The target is an alpha/beta hydrolase from an unclassified Bradyrhizobium.

Target sequence: MLSLELCGRHPDLASGLIMIDSIVLPPSHLREAPAIRQLVEGISGPNYLATSRANAWEIGCDYDDPARRKAIFDAYIRPPCEATPQYVAVSAFVNALSHDPEPAAATCRLPMAYISADVPMVNMARDLDRLQQLCPQLVVAKTMLAGHFNTIEVADQVNAMIERFLAVGMRPRAP

Starting nanobody, numbered sequentially along the chain: QVQLQESGGGLVQPGGSLRLSCAASGTDIQYDEVGWYRQAPGKERELVASITFLGTLKYAESVEGRFTISRDNVKNTLYLQMNSLKPEDTAMYYCRDEYYESWGQGTQVTVSS

The two are predicted to dock like this:
Amino acid sequence: MLSLELCGRHPDLASGLIMIDSIVLPPSHLREAPAIRQLVEGISGPNYLATSRANAWEIGCDYDDPARRKAIFDAYIRPPCEATPQYVAVSAFVNALSHDPEPAAATCRLPMAYISADVPMVNMARDLDRLQQLCPQLVVAKTMLAGHFNTIEVADQVNAMIERFLAVGMRPRAP
Amino acid sequence: QVQLQESGGGLVQPGGSLRLSCAASGTDIQYDEVGWYRQAPGKERELVASITFLGTLKYAESVEGRFTISRDNVKNTLYLQMNSLKPEDTAMYYCRDEYYESWGQGTQVTVSS
């Protein structure tokens, strides 16, 4: 979301944009969903660390065997979540729910890719369809059998998609 | 250390009901993915129902519509309401915390005439 806003306002600062399972076009009513209210209340209060761990665990993939899932989570996912200051996490999440990225999306013509998770806890298929309408140049990919942390869970798939996009997706098509 | 203590099992006739309880200590279960498993004699332990932090529910197909998982965050207790019990529901029922990979000792449910 923030990177899309930057590319729309200052397109000379980047040669392209790759988004990996990030919030882009949240519906305005999403803030009212009971699960989202519970998450906002938890990250804003004294139970911030417990809430952050619980949410990160829930949006991660459960396709792996339980021991591998826990090992990956404890090694790579939980430590950055715990190190993020509460005020940073609250500010980023609340702004993501209230920001309208459609004007930036409508004007950005940089080469653009979105790599979604197999379990789209962050964006729904409808939201990606809307992004494609605003950004006709958008290339959409989806990792197989991975949750929100697909960069860690299936790094080989994500790396191959990035390399392919850099090799052939960054070039303007000849008319 | 996470500890889980099940209770509420027993002998019941087909069509009857039971409510299982799992009292937890060493964790606040509202932040954990927690669930009920069962193991019938000669079979593998199987998931019956689970609930996540955000309230996402899973049920085994064989129990959906008959069993209800819930939790009381004040009492730090997980529940399984079991209605319309059948002889095939006869098993040892276990509580599990998925994050800590902890098991309770189990409570026996026997459904028989």
């Amino acid at each position: 979301m923030l990177s899309l806003e930057l590319c729309g306002r200052h397109p000379d600062l980047a040669s392209g944009l790759i988004m990996i399972d990030s919030i882009v076009l949240p519906p305005s009513h999403l803030r009212e969903a009971p699960a989202i209210r519970q998450l906002v209340e938890g990250i804003s209060g004294p139970n911030y660390l417990a809430t952050s761990r619980a949410n990160a665990w829930e949006i991660g993939c459960d396709y792996d065997d339980p021991a591998r899932r826990k090992a990956i989570f404890d090694a790579y996912i939980r430590p950055p979540c715990e190190a993020t200051p509460q005020y940073v996490a609250v500010s980023a999440f609340v702004n993501a729910l209230s920001h309208d990225p459609e004007p930036a999306a409508a004007t950005c013509r940089l080469p653009m890719a979105y790599i979604s998770a197999d379990v789209p806890m962050v964006n729904m298929a409808r939201d990606l369809d809307r992004l494609q309408q605003l950004c006709p140049q958008l290339v959409v990919a989806k990792t197989m059998l991975a949750g929100h942390f697909n960069t860690i869970e299936v790094a080989d798939q994500v790396n191959a998609m990035i390399e392919r996009f850099l090799a052939v997706g960054m070039r303007p098509r000849a008319p | 250390q996470v500890q889980l203590q099940e209770s509420g099992g027993g002998l019941v006739q087909p069509g009857g009901s039971l409510r299982l309880s799992c009292a937890a200590s060493g964790t606040d279960i509202q932040y954990d993915e927690v669930g009920w498993y069962r193991q019938a004699p000669g079979k593998e332990r199987e998931l019956v129902a689970s609930i996540t932090f955000l309230g996402t529910l899973k049920y085994a197909e064989s129990v959906e519509g008959r069993f209800t998982i819930s939790r009381d965050n004040v009492k730090n207790t997980l529940y399984l309401q079991m209605n319309s019990l059948k002889p095939e529901d006869t098993a040892m029922y276990y509580c599990r915390d998925e994050y800590y990979e902890s098991w309770g000792q189990g409570t026996q449910v026997t459904v028989s005439s």

All structures and outcomes here come from computational predictions of the binding interface, not from measurements.

## F53->M

Q: In the binder's CDR2 loop, F53 rests against target Q38, T51 and A54, and its backbone hydrogen bonds to Q38. What does F53->M do?

A: Predicted binding is greatly reduced from the starting design, and the mutant cannot be placed reliably on the target. Methionine is hydrophobic too, but its flexible chain probably cannot replace a broad, flat ring.

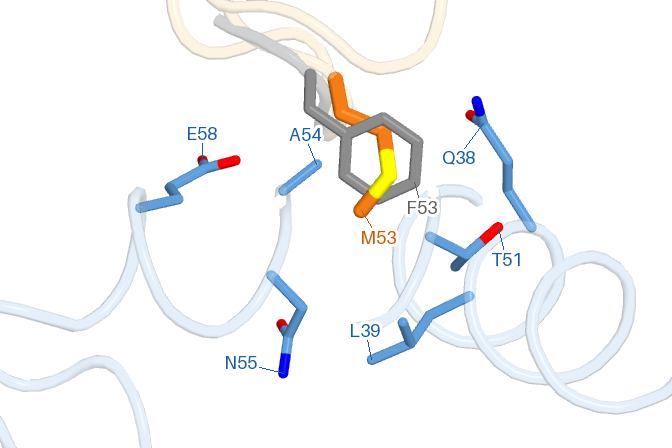
F53->M, with the old side chain in gray, the new one in orange, and target residues including Q38, T51 and A54 in blue. Each close-up shows one of several predicted models, with close polar atoms joined by dashes; only those that persist from model to model count as bonds in the text.

## F53->S

Q: F53->S puts a small polar residue where the binder's ring meets target Q38, T51 and A54. How does it fare?

A: This mutant is expected to be a much weaker binder than the start. No convincing complex emerges, perhaps because serine leaves most of the ring's space empty.

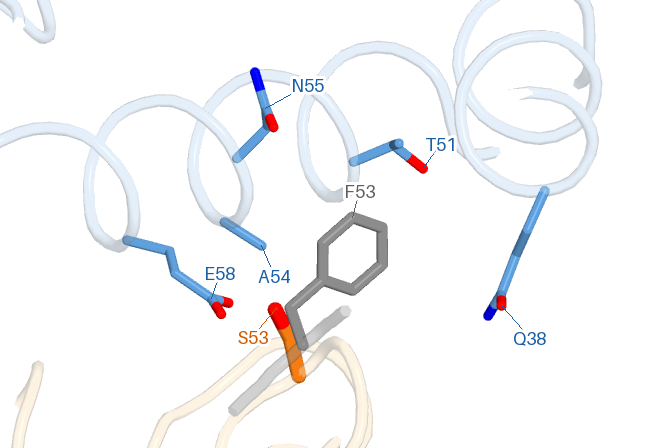
F53->S beside target Q38, T51 and A54.

## D32->W

Q: Binder D32, in CDR1, forms a salt bridge with target R53. What follows from D32->W?

A: The mutation is predicted to be damaging and is dropped. Tryptophan lies against target R53 and A54, and the backbone of binder F53 gains a hydrogen bond to target E58. However, the salt bridge disappears, as do hydrogen bonds from the binder's Y31 backbone to R53 and from its T56 to E58. The new contacts apparently do not repay these losses.

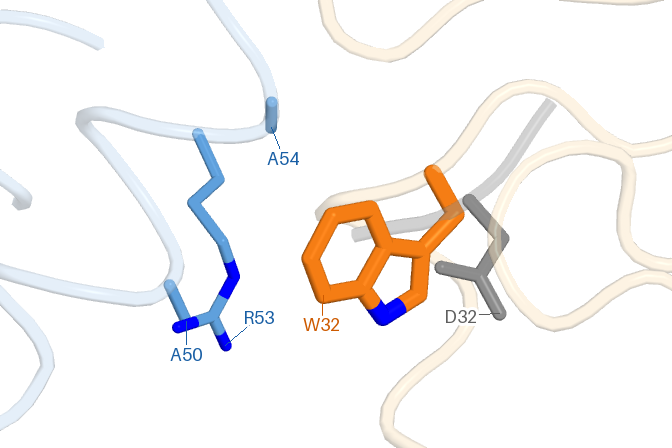
D32->W with target A50, R53 and A54.

## Y31->W

Q: Binder Y31, in CDR1, lies across target N47, A50, T51 and A54, hydrogen bonding to N47 and, through its backbone, to target R53. What happens with Y31->W?

A: Predicted binding is sharply reduced, with no dependable bound position. The larger ring system may fit this patch poorly, and it lacks the hydroxyl that reaches N47.

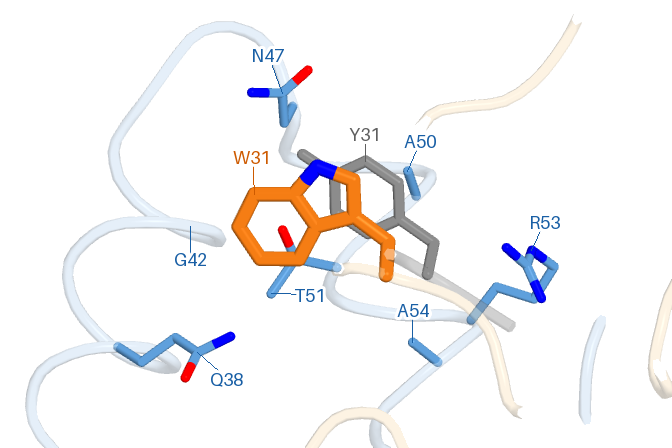
Y31->W among target N47, A50, T51, R53 and A54.

## Y99->A

Q: In CDR3, binder Y99 sits against target R53, W57 and F73 and hydrogen bonds to target R78. What is the effect of Y99->A?

A: It is predicted to be severely damaging, and how the mutant would dock is unclear. A methyl group presumably supplies neither the packing of the ring nor the hydrogen bond of its hydroxyl.

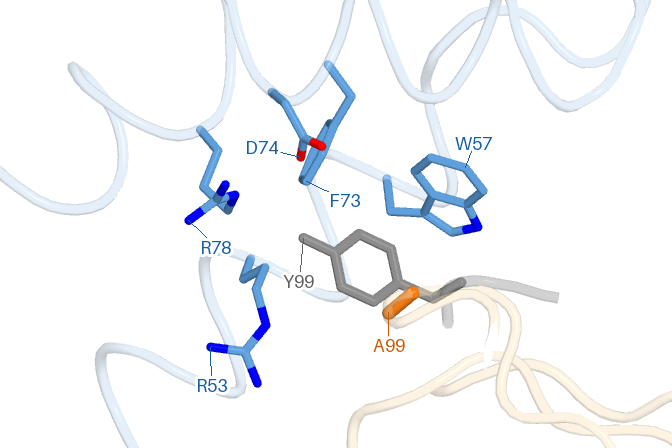
Y99->A near target R53, W57, F73 and R78.

## L54->D

Q: Binder L54, in CDR2, touches target A35 and E58, with a hydrogen bond from its backbone to E58. How does L54->D compare?

A: A far weaker binder is expected, and no credible bound arrangement is found. A likely cause is repulsion between the new carboxylate and that of E58.

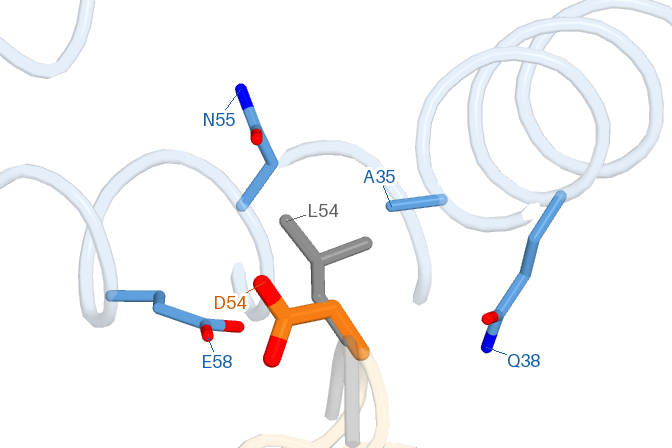
L54->D laid onto the earlier design's pose, with target A35, Q38, N55 and E58.

## Y99->D

Q: Y99->D makes the binder acidic where its tyrosine meets target R53, W57, F73 and R78. What is the result?

A: Predicted binding is heavily reduced, and the mutant's placement is uncertain. The arginines might seem to invite a negative charge, but aspartate is probably too short and polar to replace a ring beside W57 and F73.

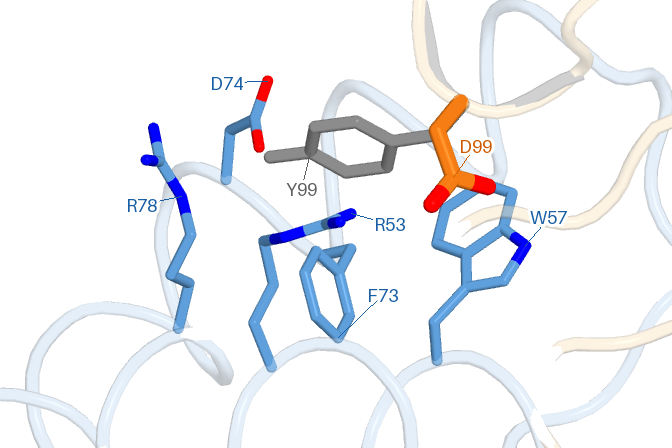
Y99->D overlaid on the earlier design's pose, near target R53, W57, F73 and R78.

## L54->Q

Q: What does L54->Q do, putting a neutral amide where the binder's leucine touches target A35 and E58?

A: It is predicted to be tolerated, with no clear gain, so the starting design remains the running best. Glutamine keeps leucine's contacts and reaches target M121, while binder Y100 gains a hydrogen bond to target R53. This suggests that aspartate's problem is its charge or short reach rather than polarity itself.

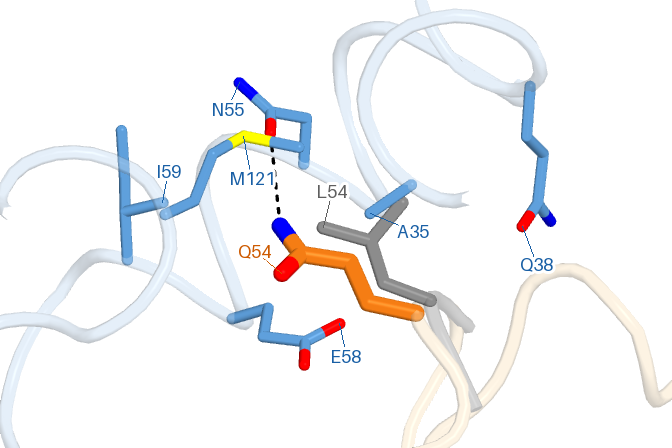
L54->Q with target A35, E58 and M121.

## F53->L

Q: F53->L offers a branched hydrophobic side chain in place of the binder's ring on target Q38, T51 and A54. How does that turn out?

A: The mutation is predicted to be highly damaging, leaving no well-defined complex. Taken with methionine and serine, this suggests that the site needs an aromatic shape and that hydrophobicity alone is insufficient.

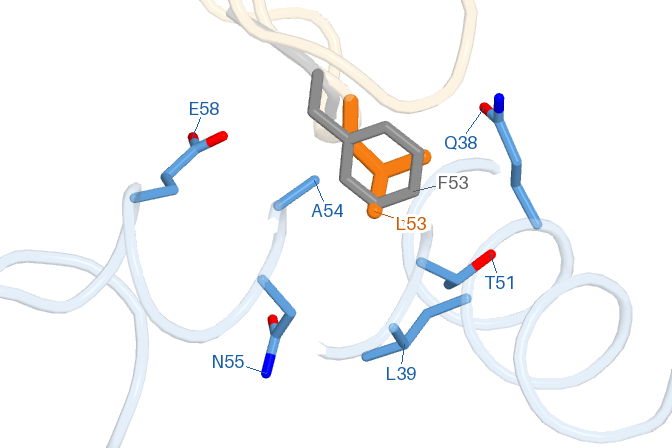
F53->L next to target Q38, T51 and A54.

## F53->Y

Q: F53->Y adds a hydroxyl to the same binder ring, which lies on target Q38, T51 and A54. What changes?

A: Predicted binding is improved, and this mutant becomes the running best. Tyrosine keeps the old contacts and adds a hydrogen bond to the backbone of Q38. Elsewhere, binder L54 reaches target L39 and binder Y100 hydrogen bonds to target R53, though binder Y31 loses touch with A54. The benefit plausibly comes from adding a polar contact while preserving the ring.

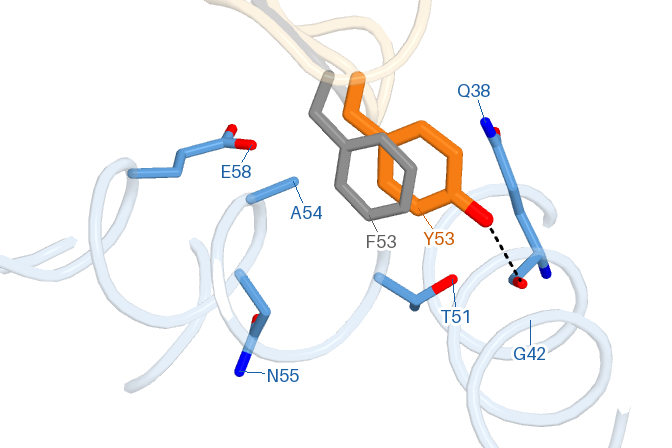
F53->Y with target Q38, G42, T51 and A54.

## Y99->T

Q: With F53->Y carried forward, binder Y99 contacts target R53, W57, K70 and F73 and hydrogen bonds to target R78. What about Y99->T?

A: This is expected to be a much weaker binder than the running best, with no trustworthy docked structure. Threonine has a hydroxyl, but it probably sits too near the backbone to stand in for tyrosine's, and the ring is gone.

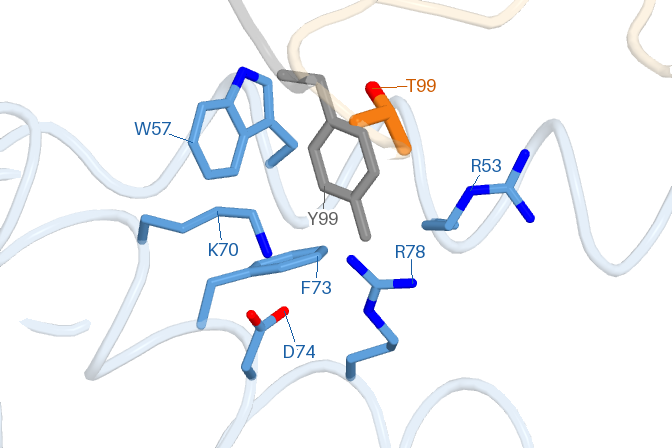
Y99->T among target R53, W57, K70, F73 and R78.

## E98->W

Q: Binder E98, in CDR3, only grazes target W57. What comes of E98->W?

A: Predicted binding is greatly reduced, and the complex is left unresolved. So slight a contact does not explain the loss, although the added bulk might disturb the loop carrying binder Y99.

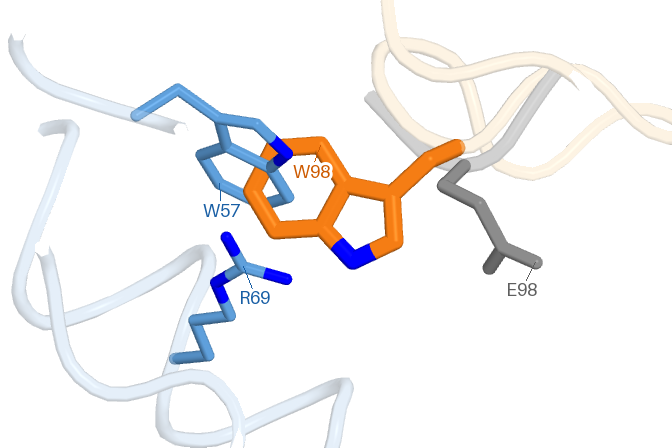
E98->W laid onto the earlier design's pose, beside target W57 and R69.

## Y100->V

Q: Binder Y100, also in CDR3, hydrogen bonds to target R53. How does Y100->V fare?

A: Predicted binding is essentially unchanged, and the running best keeps Y100. Valine makes no lasting contact with the target, so the lost hydrogen bond seems to contribute little.

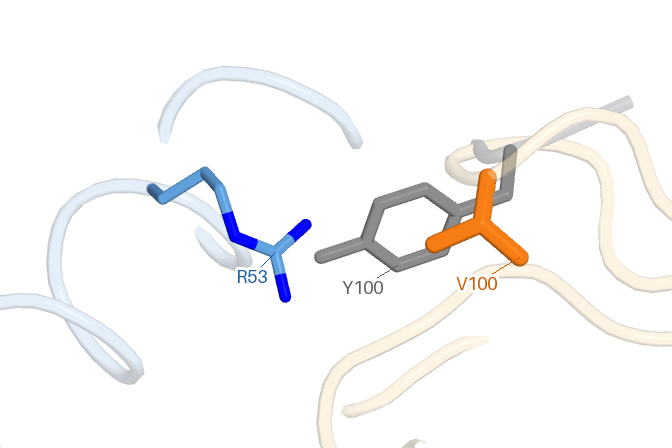
Y100->V with target R53.

## L54->Y

Q: In the running best, binder L54 touches target A35, Q38, L39 and E58. What does L54->Y bring?

A: The mutation is predicted to be advantageous and joins F53->Y in the running best. Tyrosine gives up L39 but reaches target N55 and M121, hydrogen bonding to N55 and, through its backbone, to E58. Binder Y31 regains target A54, and binder Y53 trades its bond to the Q38 backbone for one from its own backbone to E58. A larger, neutral side chain with a polar tip probably suits this partly polar surface.

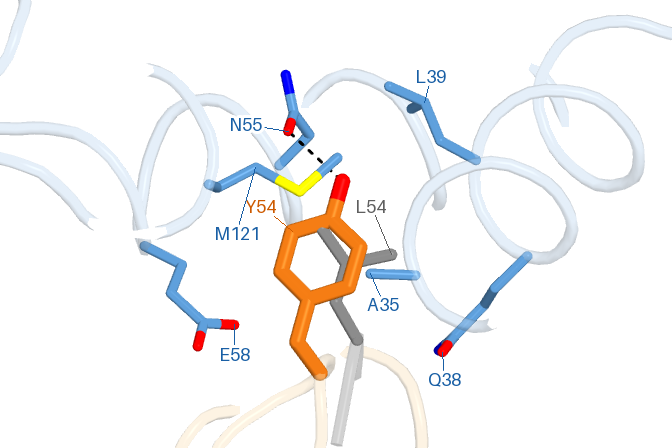
L54->Y among target A35, Q38, N55, E58 and M121.

## Y31->L

Q: Binder Y31 spans target N47, A50, T51 and A54, with hydrogen bonds to N47 and target R53. What is the outcome of Y31->L?

A: A far weaker binder is expected. Leucine retains only the contact with A50, and binder Y54 loses touch with target Q38. Since tryptophan also fares badly, the site appears to favor tyrosine's particular shape and hydroxyl.

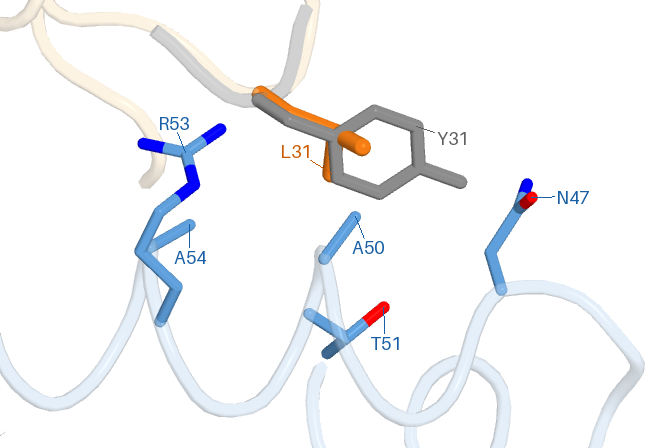
Y31->L near target N47, A50, T51, R53 and A54.

## T52->E

Q: Binder T52, in CDR2, rests against target E58 and hydrogen bonds to it. What happens with T52->E?

A: It is predicted to be severely damaging, and no reliable binding mode appears. Replacing a small hydrogen bond donor with a longer acid likely repels or crowds E58.

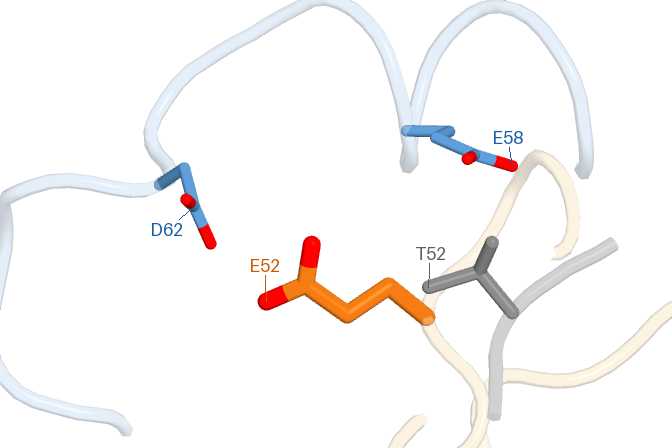
T52->E overlaid on the earlier design's pose, with target E58 and D62.

## Y99->R

Q: Binder Y99 lies against target R53, W57, K70 and F73, hydrogen bonding to target R78 and, through its backbone, to K70. How does Y99->R compare?

A: Predicted binding is sharply reduced, and the mutant has no clear position on the target. Arginine has length, but it lacks the ring and would probably be repelled by the surrounding positive charges.

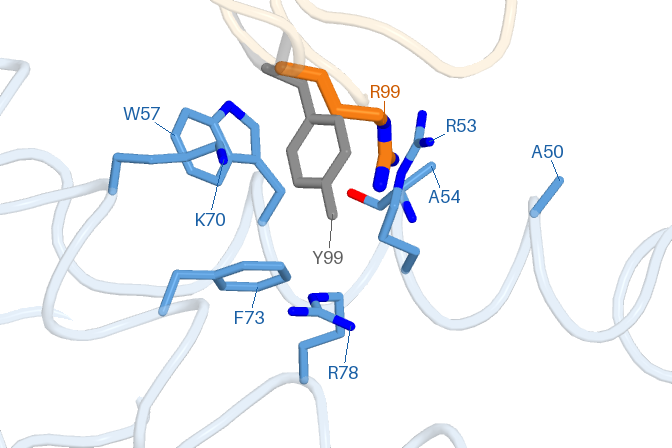
Y99->R among target R53, W57, K70, F73 and R78.

## What the target favors

The overall best design carries F53->Y and L54->Y. It is expected to be a much stronger binder than the start, and its interface is predicted with confidence.

Final sequence: QVQLQESGGGLVQPGGSLRLSCAASGTDIQYDEVGWYRQAPGKERELVASITYYGTLKYAESVEGRFTISRDNVKNTLYLQMNSLKPEDTAMYYCRDEYYESWGQGTQVTVSS

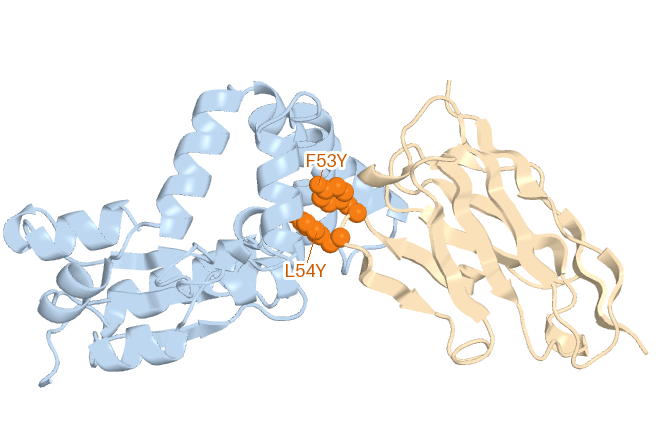
The whole final complex, with the target in pale blue, the binder in pale orange, and the changed side chains Y53 and Y54 as orange spheres.

The predictions favor tyrosines against this largely helical site. Binder Y31 covers target N47, A50, T51 and A54, while binder Y99 meets target R53, W57, K70, F73 and R78, and neither accepts any replacement tried. Binder position 53 appears to need an aromatic ring against target Q38, T51 and A54, with tyrosine preferred to phenylalanine. Position 54 accepts leucine or glutamine but does best with tyrosine, which reaches target N55.

Around these rings, the predictions favor keeping binder D32 paired with target R53 and binder T52 with target E58. The modelled salt bridges from binder E33 to target R69 and from binder K58 to target D62 are untested, and binder Y100 seems dispensable. The changes to avoid are acids near target E58, loss of the rings at binder positions 31, 53 and 99, and tryptophan at binder positions 31, 32 and 98.